Researcher: The target is [ribosomal protein bS18]-alanine N-acetyltransferase from Rhodospirillales: MTTIIDATPAHAGVIAALHEMSFDASGDHWDEKSVAEILAMPGAFGLLIDIDGQPAGFILARLAADEAEIISIGIVEQARRQGLASDLLAAVRQRVQAKESRHLFLEVATDNSGAEAFYVSHGFKACGRRKDYYRRKNGRVDALVMRLEPVD

The starting minibinder is: SARKFKTNAEKVAYLDELVEELRAGAPHADVRQKQRDFAAFNALPKPVAGIMKRRFFRQIADEIADGIRVR

Co-folded model of the target and the binder:
Amino acid sequence: MTTIIDATPAHAGVIAALHEMSFDASGDHWDEKSVAEILAMPGAFGLLIDIDGQPAGFILARLAADEAEIISIGIVEQARRQGLASDLLAAVRQRVQAKESRHLFLEVATDNSGAEAFYVSHGFKACGRRKDYYRRKNGRVDALVMRLEPVD
Amino acid sequence: SARKFKTNAEKVAYLDELVEELRAGAPHADVRQKQRDFAAFNALPKPVAGIMKRRFFRQIADEIADGIRVR
């Protein structure tokens, strides 16, 4: 049984652990303090998704003016390919449209074709590119900026 | 320092307002304004600063995408 809940400041440690489990050692680790600082930003919120009471993933998002942004999304490896990321994204989309229509943005590394394909399948389209944005062991990788148009 | 930003939330709100001014077509101001904007970014924790920089970059990218020509 899957359950989605709102993150509170008390969940910052859980989210930091899920973030670490979801991403390799890229050098940009978010510890509990960093997650707490993100959640304290005006308009920021987080969601957690559990399978059978076990934390399986998270999403962090932020609303600002007529824009929304997915800050980060992560699913632990053993829980992937079960639609959990789609469930988290749908929950964020509901929040984005609950108050007013907003453009929804995200950034994804250009070497992450799986994530890019996932967002394309949910209606996101590329709208920009940041050169040499992400660090890798053998150099740097661009960020693809993607946007989902509001439902007006 | 009595009028300085006290919290990270206040710094973020300042930078969000600055983005809205840029979106409204206000030119990014002189050297002093750029210095204040840079100081605000540097006073934020790195992950928060990174998120705010994404929003600024989208503003610049949108101007290019809208066909605004610089040589």

Modeller: However plausible they look, all the structures and binding effects here are computed, not measured.

Researcher: The first mutant has aspartate in place of the binder's Phe57, which rests against target Arg130. Does that tend to improve or spoil binding?

Modeller: It is predicted to spoil it badly, and no reliable pose emerges. Aspartate could in principle pair with arginine, but the ring's broad packing surface probably matters more.

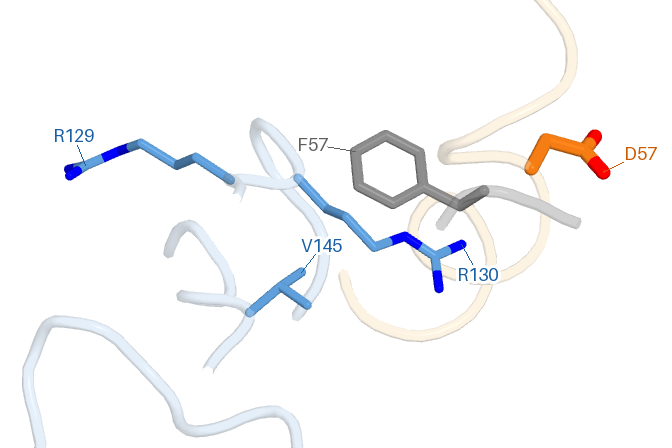
Aspartate in place of Phe57 near target Arg129, Arg130 and Val145, with the old side chain gray, the new one orange and the target's residues blue. These views use one predicted model apiece and draw its polar contacts as dashes; the description keeps to bonds found in a majority of the models.

Researcher: How is binding affected by serine in place of Asp16 plus leucine in place of Arg54? Asp16 pairs with target Arg62, while Arg54 forms salt bridges with target Glu69 and Glu107 and a hydrogen bond to the Ile71 backbone.

Modeller: Very negatively, in the prediction, with no settled binding mode. Both swaps remove charge pairs, so I can't divide the blame.

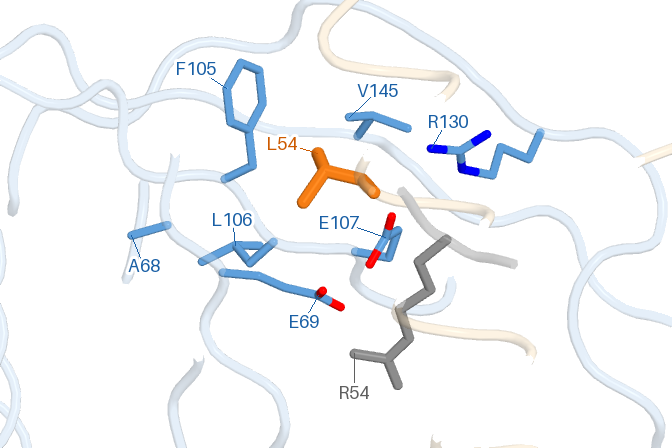
Leucine in place of Arg54, with target Glu69, Phe105 and Glu107.

Researcher: Take tyrosine in place of Arg23, which pairs with target Asp66 and lies against Glu67, and asparagine in place of Lys53, which has no lasting contact. Does this mutant bind more tightly than the template, our best design so far?

Modeller: No, predicted binding is far weaker, and the binder's placement is uncertain. Losing a positive charge beside two target acids is a plausible cause, though the swaps aren't separated.

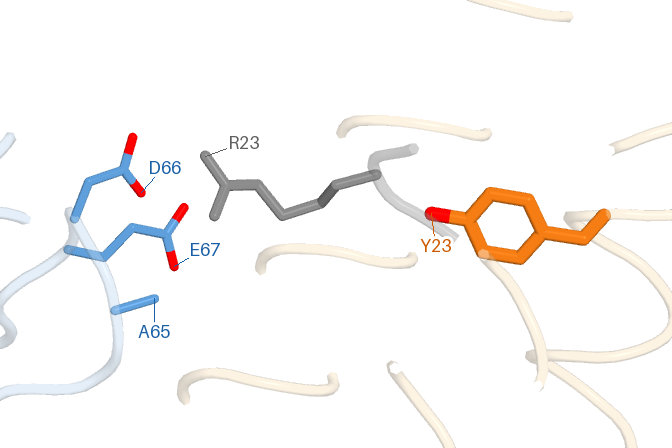
Tyrosine in place of Arg23, with target Ala65, Asp66 and Glu67.

Researcher: Is asparagine in place of Arg54 alone, the partner of target Glu69 and Glu107, predicted to bind more strongly?

Modeller: No, it appears to bind more weakly, without a dependable pose. Asparagine can hydrogen bond, but like leucine it presumably lacks the charge and reach to bridge those glutamates.

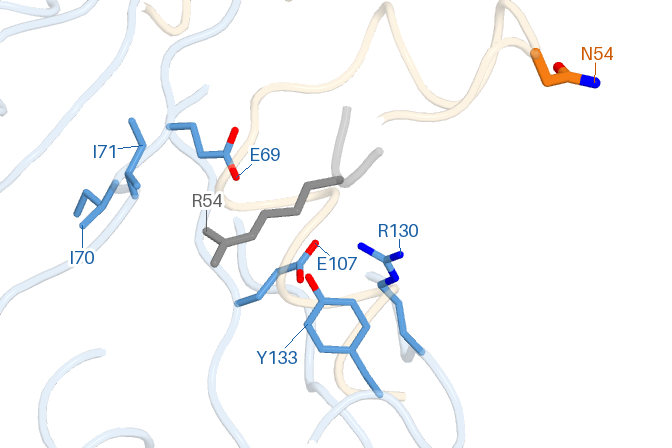
Asparagine in place of Arg54, with target Glu69, Ile71 and Glu107.

Researcher: Arg58 pairs with target Glu67 and Glu69 and leans on Phe105 and Val145. Does aspartate in its place favour binding or disfavour it?

Modeller: The prediction strongly disfavours it and offers no trustworthy complex. Reversing the charge probably turns attraction into repulsion.

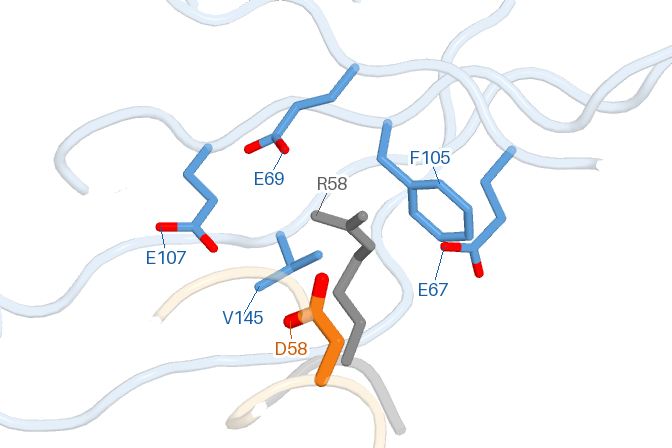
Aspartate in place of Arg58, with target Glu67, Glu69 and Phe105.

Researcher: Pro47, at the start of the binder's third helix, touches target Trp30, Ser34 and Ile38. Does leucine in its place tend to improve or spoil binding?

Modeller: It tends to improve predicted binding, so this becomes the template. Leucine touches the same residues, and its longer hydrocarbon side chain may fill this largely nonpolar patch better.

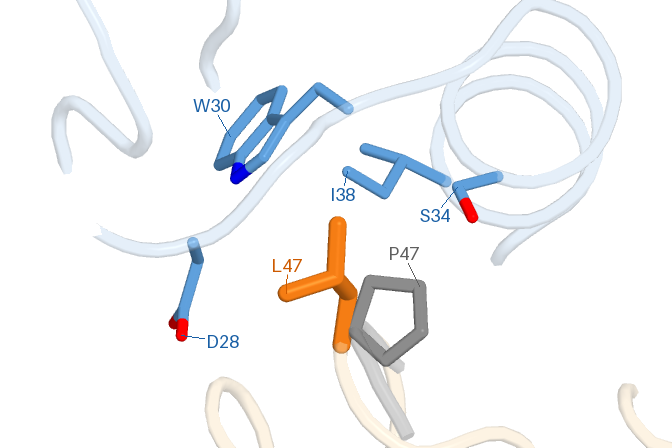
Leucine in place of Pro47, with target Trp30, Ser34 and Ile38.

Researcher: How is binding affected by asparagine in place of Arg23 with lysine in place of Arg55? Arg23 pairs with target Asp66, and Arg55 pairs with target Glu67 and sits against Ala64.

Modeller: Predicted binding drops sharply, and the pose becomes unreliable. Asparagine loses the charge, while lysine keeps it but lacks arginine's flat, hydrogen-bonding head. Either could be responsible.

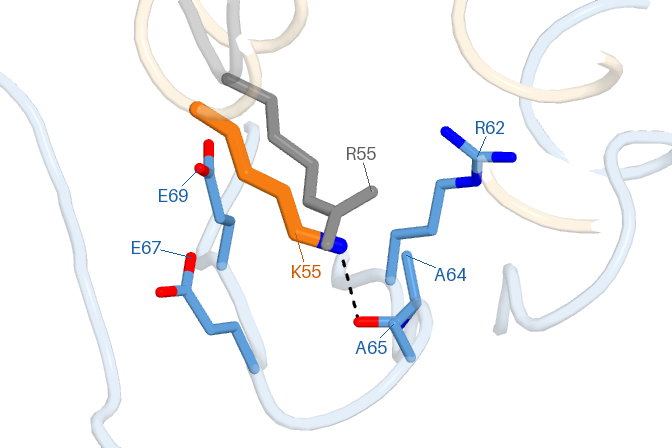
Lysine in place of Arg55, with target Arg62, Ala64 and Glu67.

Researcher: Ile51 nestles against target Ile38, Met41 and Ile71. With threonine in its place, does the mutant bind more tightly than the template?

Modeller: No, modelled binding is much weaker, with no clear docking position. Threonine is shorter and brings a hydroxyl into greasy surroundings, which probably undermines the packing.

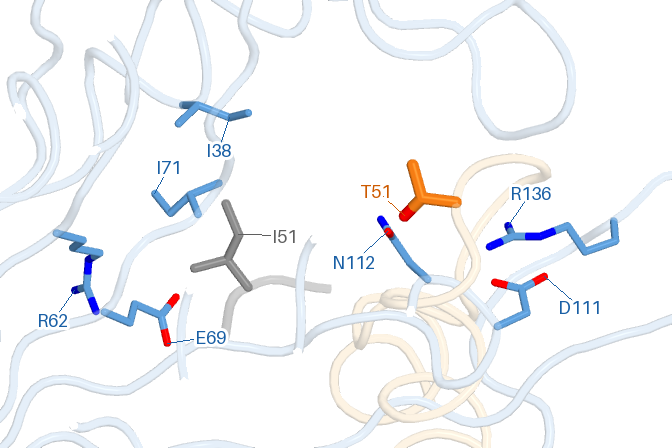
Threonine in place of Ile51, with target Ile38, Arg62 and Ile71.

Researcher: Now arginine in place of Gln33, which has no regular target contact, and phenylalanine in place of Leu47, which touches target Trp30, Ser34 and Ile38. Is this mutant predicted to bind more strongly?

Modeller: Yes, much more strongly, and both swaps enter the template. Arg33 makes no regular contact either, whereas Phe47 keeps leucine's partners and adds target Asp28. The larger ring may cover the patch better, but this pair alone can't assign credit.

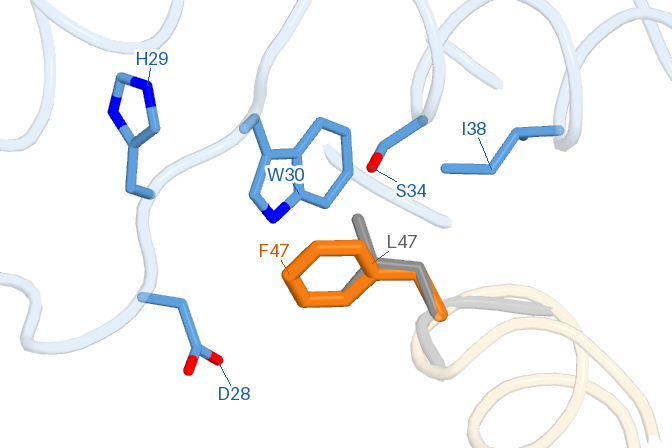
Phenylalanine in place of Leu47, with target Asp28, Trp30, Ser34 and Ile38.

Researcher: Keep Arg33 and put leucine in place of Phe47, whose ring spans that patch through to target Asp28. Does that favour binding or disfavour it?

Modeller: It heavily disfavours predicted binding. Leucine still meets target Trp30, Ser34 and Ile38 but misses Asp28, and the binder's Lys46 loses its salt bridge to Asp28 too. This isolates phenylalanine's benefit, and suggests the ring also helps position its neighbour.

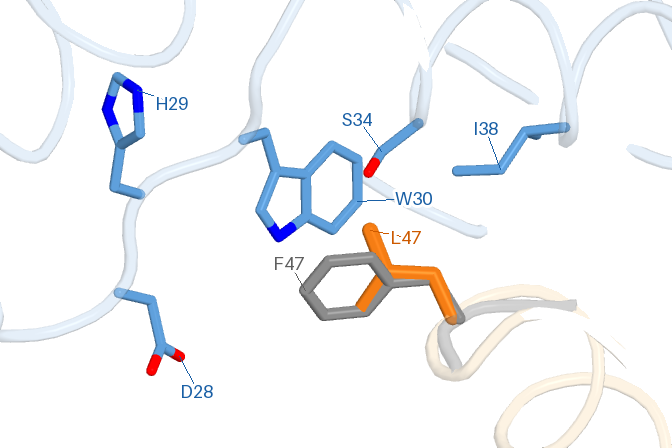
Leucine in place of Phe47, with target Asp28, Trp30, Ser34 and Ile38.

Researcher: Gln59 only grazes target Glu67. Does asparagine in its place tend to improve or spoil binding?

Modeller: It is predicted to spoil it severely, leaving no convincing pose. So light a contact doesn't explain that. Asparagine suits helices less well, but that is only a guess at the cause.

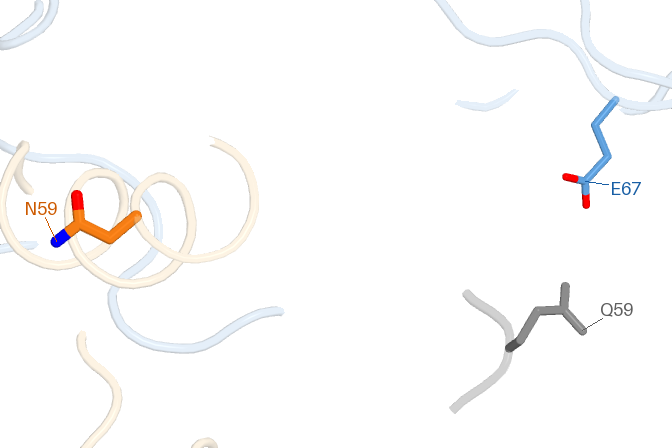
Asparagine in place of Gln59, with target Glu67.

Researcher: How is binding affected by alanine in place of the binder's C-terminal Arg71, which has no persistent target contact?

Modeller: Very negatively, as modelled, and the arrangement of the complex is uncertain. The contacts offer no explanation.

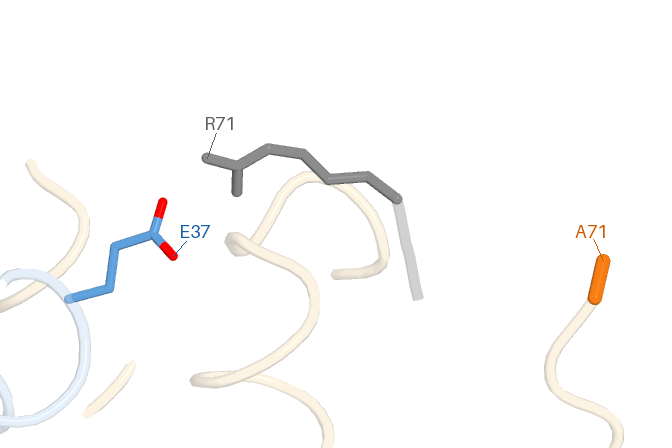
Alanine in place of Arg71, with target Glu37.

Researcher: With glutamate in place of Arg58, which pairs with target Glu67 and Glu69 and rests on Phe105, does the mutant bind more tightly than the template?

Modeller: No, computed binding is far weaker. Glu58 merely brushes target Arg130. Elsewhere, the binder's Phe47, Met52 and Arg54 lose their packing on target Asp28, Met41 and Glu107 respectively. As with aspartate, repulsion is the likely cause, and here it seems to disturb the wider interface.

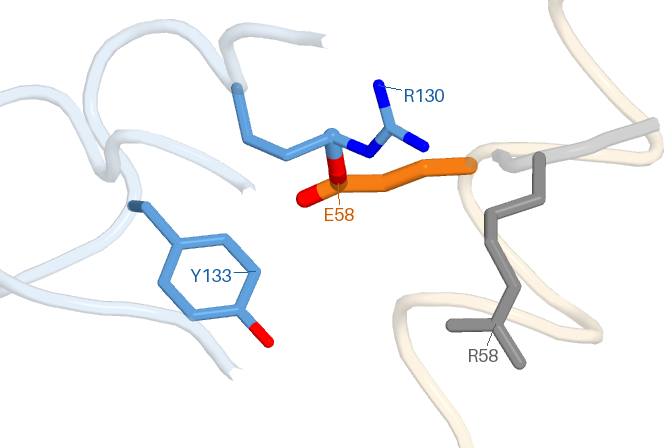
Glutamate in place of Arg58, with target Arg130 and Tyr133.

Researcher: Arg55 touches target Ala64 and pairs with Glu67, but also lies near the target's like-charged Arg62. Is phenylalanine in its place predicted to bind more strongly?

Modeller: No, it appears to bind far more weakly, with no firm pose. Any relief from repulsion is probably outweighed by losing the salt bridge and putting a nonpolar ring among charges.

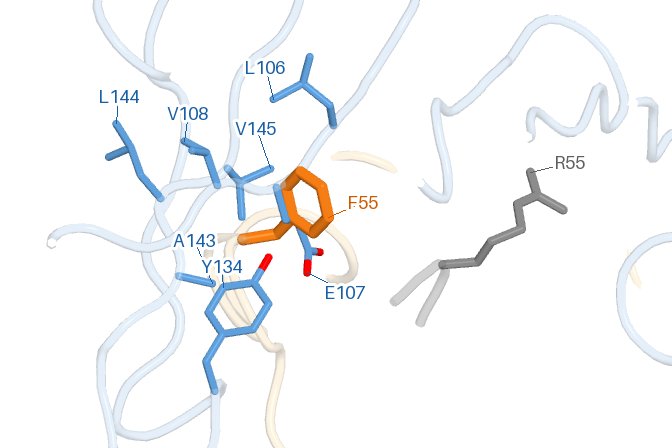
Phenylalanine in place of Arg55, with target Leu106, Glu107 and Val145.

Researcher: Consider arginine in place of Glu17, which makes no sustained contact, and arginine in place of Phe57, which lies on target Arg130. Does the pair favour binding or disfavour it?

Modeller: The prediction disfavours it by a wide margin. Arg17 gains no sustained contact, Arg57 only skims target Arg130 and Tyr133, and the binder's Lys46 loses its pairing with target Asp28. Losing the ring's packing would explain the aspartate result too, though Arg17 may contribute here.

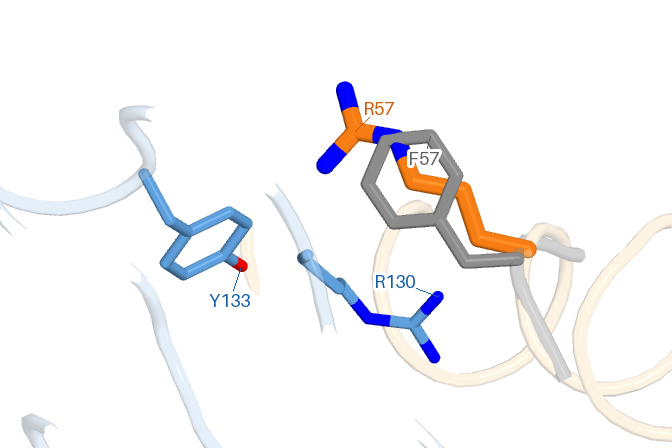
Arginine in place of Phe57, with target Arg130 and Tyr133.

Researcher: Does valine in place of Ile51, the residue against target Ile38, Met41 and Ile71, tend to improve or spoil binding?

Modeller: It tends to spoil predicted binding. Valine keeps target Met41 and Ile71 but loses Ile38. Together with threonine, this suggests the site needs length as well as nonpolar character.

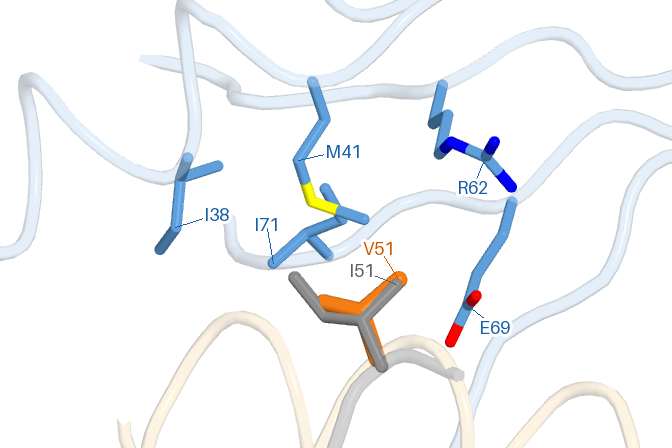
Valine in place of Ile51, with target Ile38, Met41 and Ile71.

Researcher: Which design is best overall?

Modeller: The one with arginine in place of Gln33 and phenylalanine in place of Pro47. It is predicted to bind far better than the start, with a confidently modelled interface: SARKFKTNAEKVAYLDELVEELRAGAPHADVRRKQRDFAAFNALPKFVAGIMKRRFFRQIADEIADGIRVR

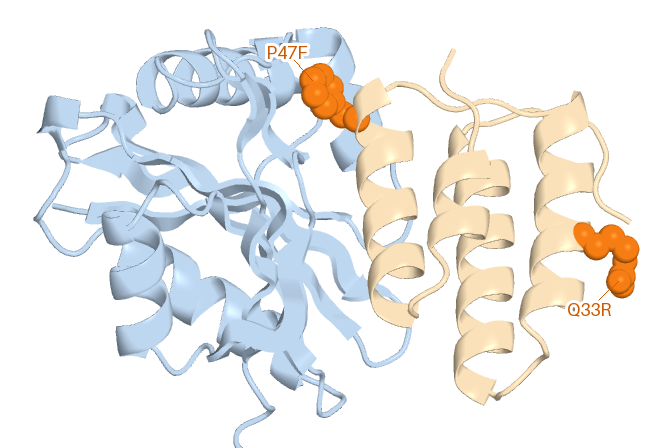
The final complex, with the target pale blue, the binder pale orange and the side chains that differ from the start as orange spheres.

Researcher: What does this target want from a binder?

Modeller: The predictions favour nonpolar packing alongside positive charges. At binder position 47, phenylalanine beats leucine, which beats proline, over the patch around target Trp30 and Ile38, with the binder's Lys46 pairing with target Asp28. Position 51 prefers isoleucine against target Ile38, Met41 and Ile71, and position 57 prefers its ring on target Arg130. Arginines at 54, 55 and 58 suit target Glu67, Glu69 and Glu107.

The binder's Arg23 and Asp16 pair with target Asp66 and Arg62, but change only alongside other residues, so their importance is less certain. Its Val12, Val48 and Met52 cover target Met41 and go untested.

The predictions argue against acids at 58, neutral residues at 54 or 55, charges at 57 and shorter side chains at 51. They also favour keeping the binder's Gln59 and Arg71, although contacts don't show why.